Nanobody replacements against a RimI-like acetylase

The target is the ribosomal protein S18 acetylase RimI-like enzyme from Bacteroidota, possibly a single domain of it: MVLVEATAQQFPIIRELAYKIWPHTYGATHSQESLDYMLGTFYALSALEQQKEQGHVFILAQKADTFIGFVSYELHAEGSLATKIHKLYVLPEVQGTGVGKALVAYVIHQAKVHHDTTLYLNVNKQNSAISFYKKNGFEIIKDIVIDIGAGFIMDDYVMELIL

The starting nanobody, numbered sequentially rather than by an antibody scheme, is: QVQLQESGGGLEQPGGSLRLSCATSGVTFNFLLMGWYRQAPGKQRELVATFAFYGKIKYADFVEGRFTISRDNAKNTVYLQMNGLRPEDTAVYYCHAVVLDPADESAKQYWGQGTQVTVSS

A model of the two together, with the target as the first chain:
């Protein structure tokens, strides 16, 4: 398995992975209409390009000739000594095989090399990845629950790893 | 930068009408919900009307068909047409938006400054 930094020309691969993964992660709690809208908004090629211009780094995981997951991170988030993981997604068929751990380990290494002291992320409370992050030494440090009306709730944790 | 600016509040008589406007910027392509809340003195802020990005509209029960929410995409403006006004409609009315954040795969709430609606008794 090889980890490579994605170029802007490879952002369609990241978009395709997200479209394959999101229904498995969020499909039980969101309508198809909502998923299509969020995917179209979050993974528009222009949105990914803007994130890259803002300093976000995208790493693709490749097994043989197939891309199987990705992570995006930002060093010195908001001018701090904290690295933020913005996205971490692995195809359902290869979850539990160490791909996510390898992607997180890569970001941990980059954070240490660039002298950040913590790594943090936001994760939806319904996301099964919370147990994965706990196993990798992350702790919940903040609880964000906002009822935004019309049946929508922002229900997230902030999780942190001290490096 | 997301910005919401309300206008159209004022003093009206029972049975009268007002049209509230909310000029929006930075939300046109990324909104999940847009709408109106109100807060009367000594009460909690409460939903009046919302619409979702796919067009579904929800009204609070107390609206009783008297108010209509709409939008003009070309002007990036959300409206609340208020008919059959009653003294109990007296409140500050707030424009509200929930806007998607692609970088964090999350949503953020934004509120306008509020516009006063007063219906004489």
């Amino acid at each position: 398995m090889v980890l490579v930094e994605a170029t802007a020309q490879q952002f369609p691969i990241i978009r395709e992975l997200a479209y394959k993964i999101w229904p498995h992660t969020y499909g039980a709690t969101h309508s198809q209409e909502s998923l299509d809208y969020m995917l179209g908004t979050f993974y528009a090629l222009s949105a990914l390009e803007q994130q890259k211009e803002q300093g976000h780094v995208f790493i693709l995981a490749q097994k043989a000739d197939t891309f199987i997951g990705f992570v995006s991170y930002e060093l010195h988030a908001e001018g701090s000594l904290a690295t933020k993981i913005h996205k971490l997604y692995v195809l359902p068929e290869v979850q539990g095989t160490g791909v996510g751990k390898a992607l997180v380990a890569y970001v941990i290494h980059q954070a240490k090399v660039h002298h950040d002291t913590t790594l943090y992320l936001n994760v939806n409370k319904q996301n099964s990845a919370i147990s994965f992050y706990k196993k990798n030494g992350f702790e919940i440090i903040k609880d964000i629950v906002i009822d935004i009306g019309a049946g929508f709730i922002m229900d997230d944790y902030v999780m942190e790893l001290i490096l | 930068q997301v910005q919401l600016q309300e206008s159209g509040g004022g003093l009206e008589q029972p049975g009268g009408s007002l049209r509230l406007s909310c000029a929006t910027s930075g939300v046109t392509f990324n909104f999940l919900l847009m709408g109106w809340y109100r807060q009367a003195p000594g009460k909690q802020r409460e939903l009046v009307a919302t619409f979702a990005f796919y067009g579904k509209i929800k009204y609070a029960d107390f609206v009783e068909g008297r108010f209509t929410i709409s939008r003009d995409n070309a002007k990036n403006t959300v409206y609340l047409q208020m008919n059959g006004l009653r003294p109990e409609d007296t409140a500050v009315y707030y424009c509200h938006a929930v806007v998607l954040d692609p970088a964090d795969e999350s949503a953020k709430q934004y509120w306008g400054q509020g516009t006063q609606v007063t219906v004489s008794s």

All structures and binding effects described here are inferred by computation, not observed in experiments.

How does the starting nanobody respond to p.Asp101His/p.Pro102Thr in CDR3?

Prediction: The mutant ranks far lower. Binder Pro102 rests against target Phe42 and Ala47, and its backbone hydrogen-bonds to target Lys87, while Asp101 only grazes Phe42. The mutant cannot be placed reliably, so its contacts are unknown. Proline may hold the loop in shape, but either replacement could be responsible. The starting sequence remains the working design, the best so far.

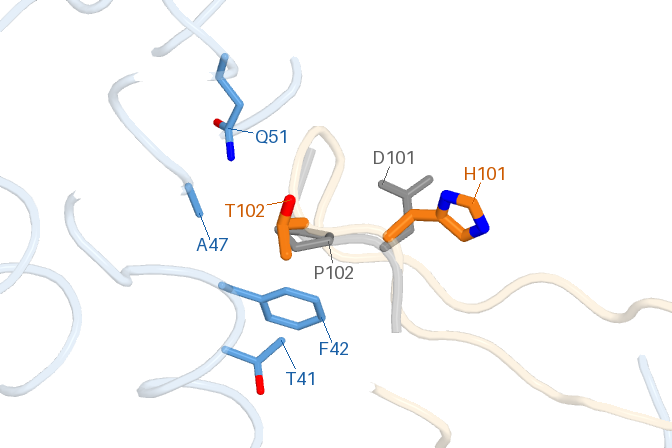
The p.Asp101His/p.Pro102Thr replacements near target Thr41, Phe42, Ala47 and Gln51, with old side chains gray, new ones orange and target residues blue. Here and below, any dashes link polar atoms that lie close in one sampled model; the text follows the consensus of the predictions, so the two can differ.

What follows from p.Phe53Ser/p.Glu105Phe, in CDR2 and CDR3?

Prediction: The pair is expected to reduce affinity greatly and is not kept. Binder Phe53 leans on target Tyr37. Glu105 nestles among target Trp22, Phe42, Tyr43, Lys87 and Tyr89, hydrogen-bonding to both tyrosines and forming a salt bridge with the lysine. No dependable binding mode emerges for the mutant. Phenylalanine cannot reproduce those polar bonds, and serine removes a ring at position 53, so both may contribute.

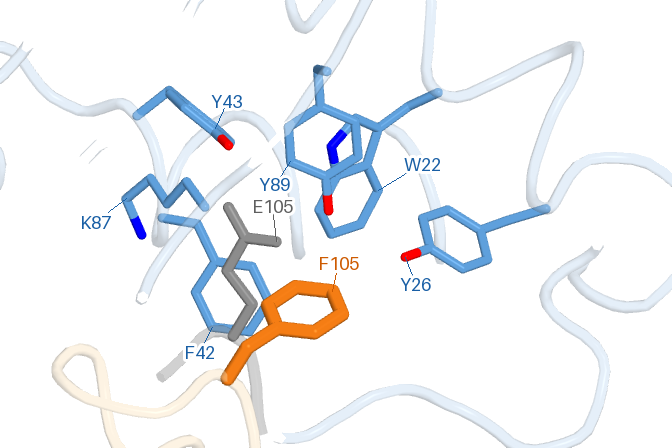
The p.Glu105Phe replacement, laid onto the earlier design's pose, near target Trp22, Tyr43, Lys87 and Tyr89.

What is the effect of p.Leu32Val/p.Asp104Leu, in CDR1 and CDR3?

Prediction: Predicted binding is sharply reduced, and the working design stands. Binder Leu32 hardly reaches target Ile148, whereas Asp104 forms a salt bridge with target Lys84 and a hydrogen bond with His86. The mutant's placement is uncertain. A leucine side chain can make neither bond, which is a plausible cause, though not one separated from the valine's effect.

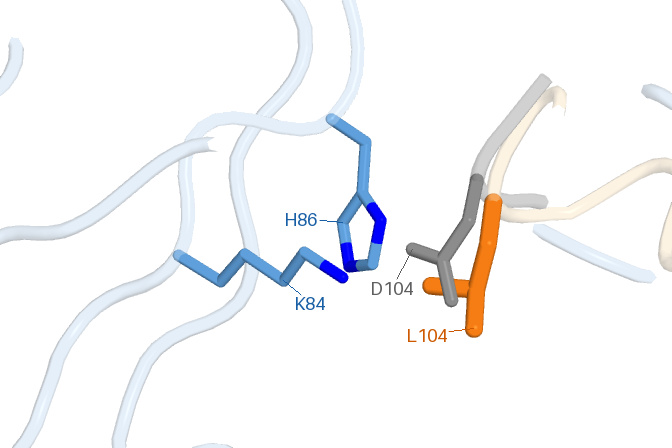
The p.Asp104Leu replacement beside target Lys84 and His86.

How does p.Asn30Gly/p.Leu32Trp, within CDR1, compare?

Prediction: This mutant ranks higher and becomes the working design. Binder Gly30 gives up the asparagine's contact with target Thr41 and only brushes Tyr37. Trp32, however, spreads across target Ser34, Met38, Ile148 and Phe152, where leucine made little contact. Binder Phe29 also gains target Ala47 and Gln50, and binder Leu33 gains Gly149. The broad indole suits this largely nonpolar patch, and glycine may let the loop settle differently, so the credit belongs to the pair.

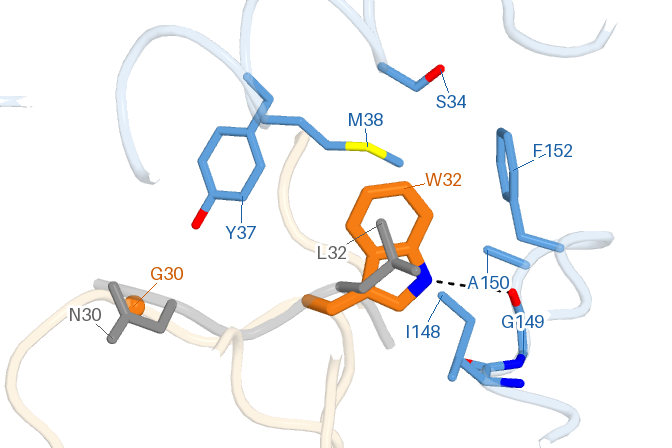
The p.Asn30Gly/p.Leu32Trp replacements with target Ser34, Tyr37, Met38, Ile148 and Phe152.

With Gly30 and Trp32 in place, what does p.Gly30Tyr/p.Asp104Asn do?

Prediction: It is expected to reduce affinity substantially and is dropped. Binder Tyr30 finds no lasting contact to replace glycine's light touch on target Tyr37, and Phe29 loses target Ala47 and Gln50. Asn104 hydrogen-bonds to target Lys84 and His86 but lacks the charge for a salt bridge. As with Leu104, the lost charge may matter, although CDR1 is disturbed too.

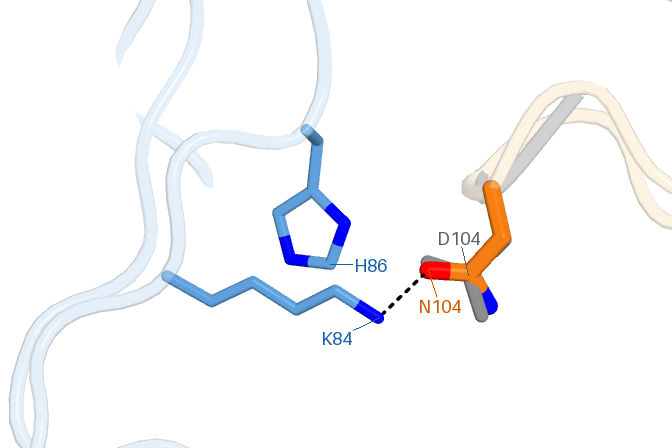
The p.Asp104Asn replacement beside target Lys84 and His86.

Where does p.Trp32Leu/p.Pro102Ser rank against the working design?

Prediction: It ranks lower and is not carried forward. Binder Leu32 retreats from the tryptophan's patch to a marginal contact with target Ile148. Ser102 keeps target Phe42 and the backbone bond to Lys87, loses Ala47, and adds a hydrogen bond to the Thr41 backbone. Binder Leu33 loses target Gly149, and Tyr54 takes over target Ser34 from Phe53. The new bond apparently does not make up for reduced packing or a looser loop.

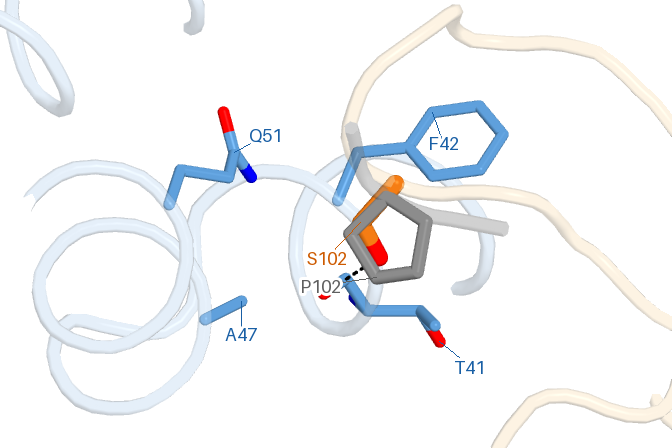
The p.Pro102Ser replacement near target Thr41, Phe42, Ala47 and Gln51.

What happens with p.Glu105Lys/p.Ser106Val in CDR3?

Prediction: Predicted binding is greatly reduced, so neither replacement stays. In the working design, binder Glu105 pairs with target Lys87 and Ser106 lies against target Met154. The mutant has no trustworthy placement. Lysine would bring a positive charge beside Lys87 and could not accept hydrogen bonds from target Tyr43 and Tyr89. That is a likely explanation, with the valine's share unknown.

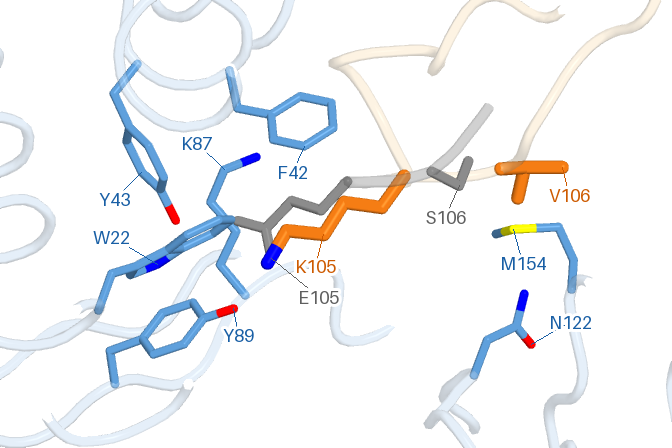
The p.Glu105Lys/p.Ser106Val replacements near target Tyr43, Lys87, Tyr89 and Met154.

How does the design fare with p.Phe53Tyr/p.Ala103Gly?

Prediction: Predicted binding is essentially unchanged, and the working design stays as it is. Binder Phe53 now touches target Glu33, Ser34 and Tyr37, of which Tyr53 retains only Tyr37. Gly103 loses the alanine's contact with target Gln51 but preserves the backbone hydrogen bonds to His86 and Lys87. Those bonds need no side chain, which may explain the tolerance.

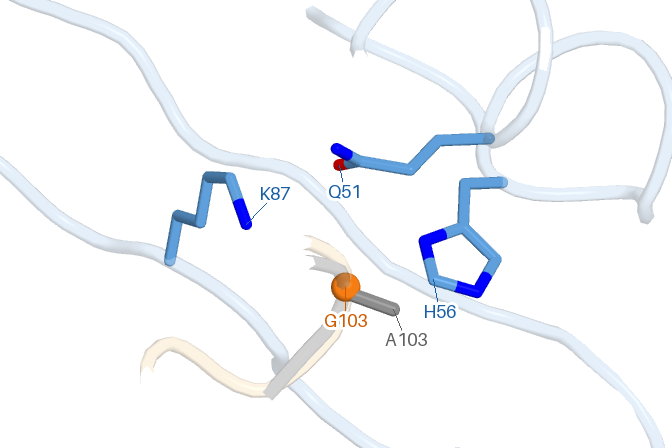
The p.Ala103Gly replacement near target Gln51, His56 and Lys87.

What is expected of p.Leu100Val/p.Asp101Tyr in CDR3?

Prediction: The mutant ranks much lower and is set aside. Binder Leu100 spans target Tyr37, Thr41 and Phe42, while the shorter valine reaches only Phe42. Tyr101, despite its size, skims Phe42 just as aspartate does, and binder Phe53 loses target Ser34. Poorer coverage of the target helix may be the cause, but Asp101 could also support the loop in ways the contacts do not show.

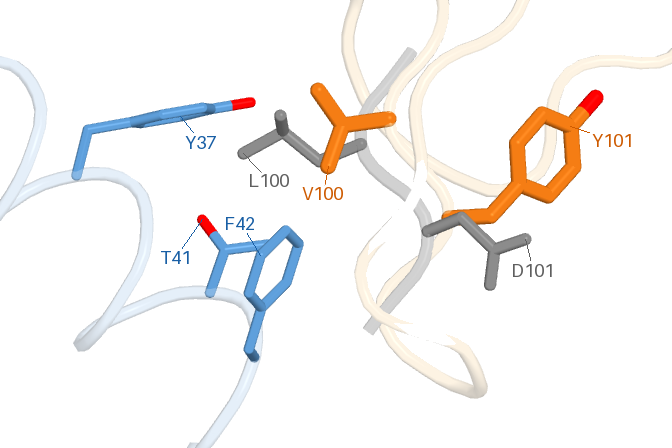
The p.Leu100Val/p.Asp101Tyr replacements beside target Tyr37, Thr41 and Phe42.

What comes of p.Val98Ile/p.Asp101Leu, also in CDR3?

Prediction: A large fall in affinity is expected, and the pair is discarded. Binder Ile98 meets target Ile148 as valine does, and position 101 still only grazes Phe42. Elsewhere, binder Trp32 loses target Ser34 and Met38, and Phe29 loses Ala47. Binder Phe53 gains target Phe152, and Tyr54 hydrogen-bonds to the backbones of target Glu33 and Tyr37. These mixed shifts do not clearly explain so large a fall, though Asp101 is again among the residues replaced.

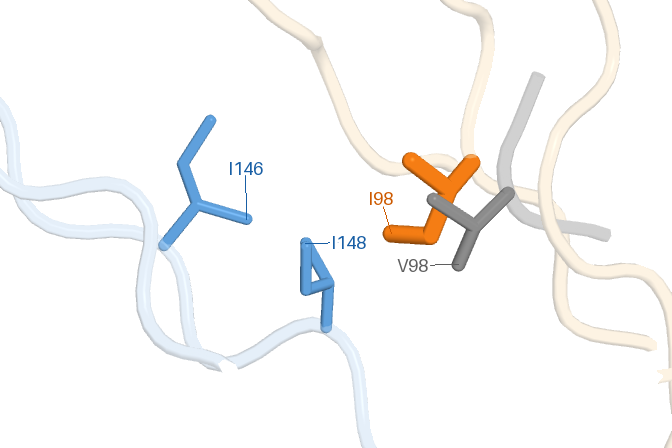
The p.Val98Ile replacement beside target Ile146 and Ile148.

How does p.Trp32Asp/p.Leu100Met affect the design?

Prediction: Predicted binding is markedly reduced, leaving the working design in place. Binder Asp32 touches and hydrogen-bonds to target Tyr37 but abandons the tryptophan's patch. Met100 keeps only target Phe42. Binder Phe29 loses target Ala47 and Gln50, and Phe31 loses its backbone bond to Tyr37. New contacts from binder Phe53 to target Phe152 and from Tyr54 to Tyr37 seem insufficient. A carboxylate probably suits this nonpolar area poorly, and flexible methionine covers less of the helix than leucine.

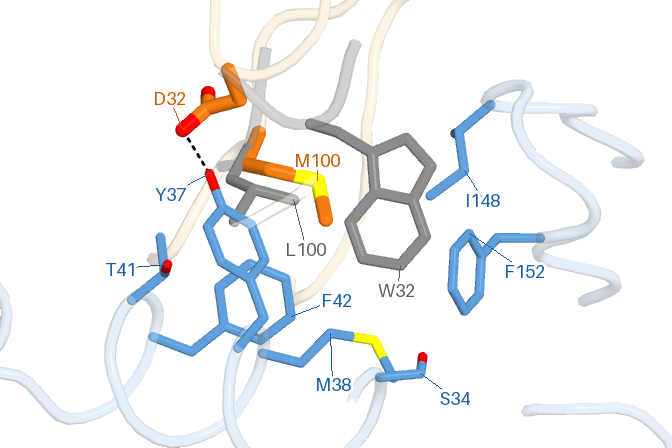
The p.Trp32Asp/p.Leu100Met replacements with target Tyr37, Met38, Phe42, Ile148 and Phe152.

Where does p.Phe29Val/p.Leu100Ile stand?

Prediction: It ranks far below the working design and is not adopted. Binder Val29 makes no persistent contact, where phenylalanine reaches target Ala47 and Gln50. Ile100 holds target Thr41 and Phe42 but misses Tyr37. Binder Trp32 and Phe53 both lose target Ser34, while Tyr54 gains Tyr37. Valine, methionine and isoleucine at position 100 all miss Tyr37, suggesting that leucine's shape matters, although each comes with another replacement.

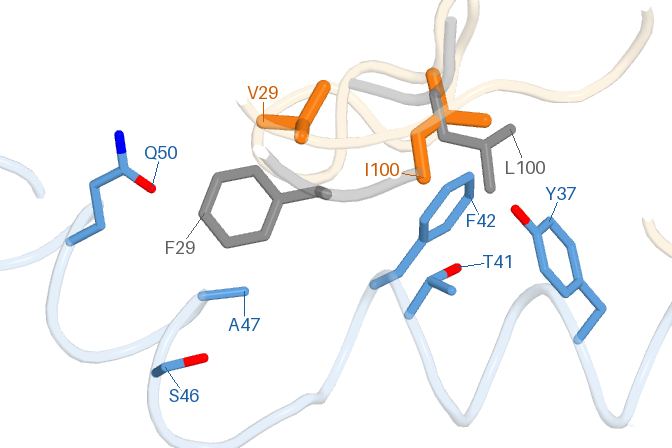
The p.Phe29Val/p.Leu100Ile replacements near target Tyr37, Thr41, Phe42, Ala47 and Gln50.

What does p.Tyr54His/p.Glu105Trp bring?

Prediction: It is expected to reduce affinity severely and is left behind. Binder Tyr54 lies against target Glu33, and Glu105 makes its polar bonds to target Tyr43, Lys87 and Tyr89. The mutant cannot be positioned with confidence. Like phenylalanine and lysine, tryptophan lacks the carboxylate, so this pocket seems to need an acid despite its aromatic lining. The histidine's contribution is unresolved.

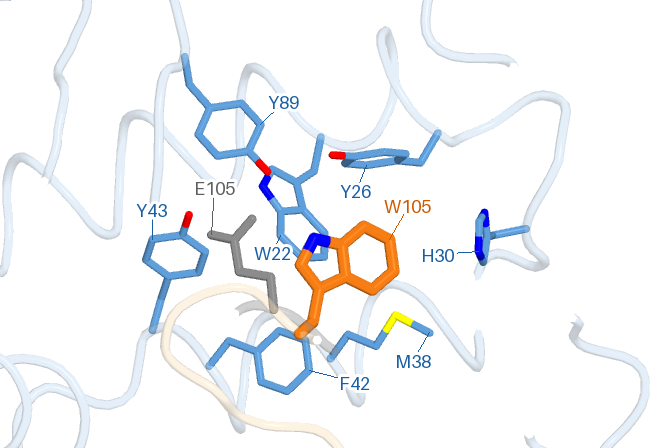
The p.Glu105Trp replacement among target Trp22, Phe42, Tyr43 and Tyr89.

What is the result of p.Phe29Lys/p.Trp32Leu in CDR1?

Prediction: The mutant ranks about level with the working design, which is retained. Binder Lys29 loses target Ala47 and Gln50, and Leu32 exchanges the tryptophan's patch for target Tyr37. Binder Thr50 gains target Ala150, and Tyr54 gains Ser34 and Tyr37 as Phe53 loses Ser34. These CDR2 contacts may compensate. Neither Phe29 nor Trp32 therefore appears indispensable, which points tentatively to Ser102 and Ile100 in the earlier mutants that also altered those positions.

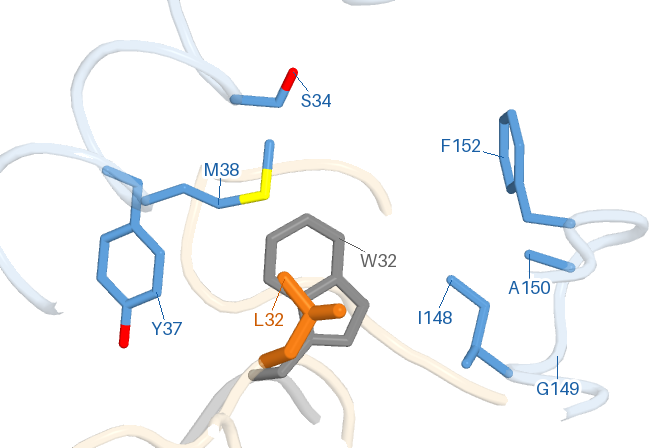
The p.Trp32Leu replacement with target Ser34, Tyr37, Met38, Ile148 and Phe152.

How does p.Phe53Leu/p.Tyr54Asp, within CDR2, perform?

Prediction: Predicted binding is reduced, and the pair is not kept. Binder Leu53 retains target Tyr37 but loses Glu33 and Ser34. Asp54 scarcely meets target Glu33, where tyrosine rests against it. Binder Trp32 also loses target Ser34, and Ala103 loses its backbone bond to His86. Smaller side chains cover less of the helix, and aspartate may be repelled by Glu33.

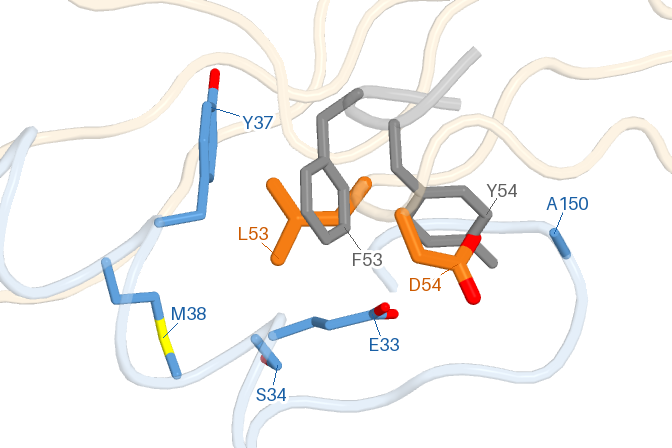
The p.Phe53Leu/p.Tyr54Asp replacements near target Glu33, Ser34 and Tyr37.

What is the effect of p.Phe53Tyr/p.Gln109Met, in CDR2 and CDR3?

Prediction: The pair is expected to enhance affinity and becomes the working design. Binder Tyr53 keeps target Ser34 and Tyr37 and exchanges Glu33 for Phe152, while Trp32 gains target Ala150. Met109 keeps the glutamine's contact with target Ile146 but loses its hydrogen bond to the Asp147 backbone. Methionine plausibly suits the nonpolar isoleucine. Tyr53 brings no gain when paired with Gly103, which hints at a role for Met109, but neither is tested alone.

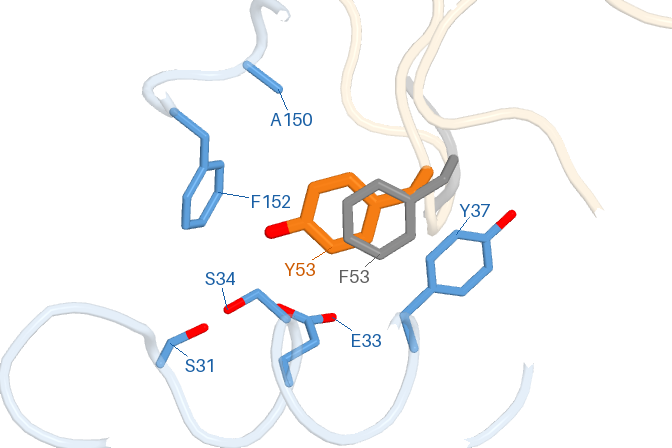
The p.Phe53Tyr replacement near target Glu33, Ser34, Tyr37 and Phe152.

The best design overall carries p.Asn30Gly/p.Leu32Trp/p.Phe53Tyr/p.Gln109Met, ranks far higher than the start and has a confidently predicted interface: QVQLQESGGGLEQPGGSLRLSCATSGVTFGFWLMGWYRQAPGKQRELVATFAYYGKIKYADFVEGRFTISRDNAKNTVYLQMNGLRPEDTAVYYCHAVVLDPADESAKMYWGQGTQVTVSS

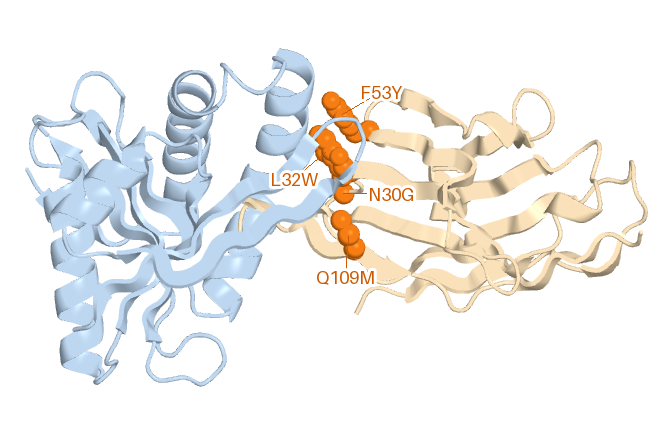
The whole final complex, with the target pale blue, the binder pale orange and side chains that differ from the start shown as orange spheres.

What does this target want from a binder? The predictions favor a CDR3 with two acidic anchors: Glu105 for target Tyr43, Lys87 and Tyr89, and Asp104 for target Lys84 and His86. They favor Leu100 across target Tyr37, Thr41 and Phe42, Pro102 against Phe42 and Ala47, and a small residue at 103 whose backbone bonds to His86 and Lys87. Asp101 is worth keeping despite its slight contact, since every mutant lacking it ranks far lower.

Around that core, the predictions favor Gly30 with Trp32, whose ring lies against target Tyr37, Met38, Ile148, Ala150 and Phe152 in the final design, although leucine is tolerated alongside Lys29. They also favor aromatic residues at binder positions 53 and 54 along the target helix, and nonpolar Val98 and Met109 against target Ile148 and Ile146. They disfavor removing either acidic anchor, reshaping Leu100 or Pro102, and placing aspartate at 32 or 54. Because every mutant carries paired replacements, each single-position preference remains an inference.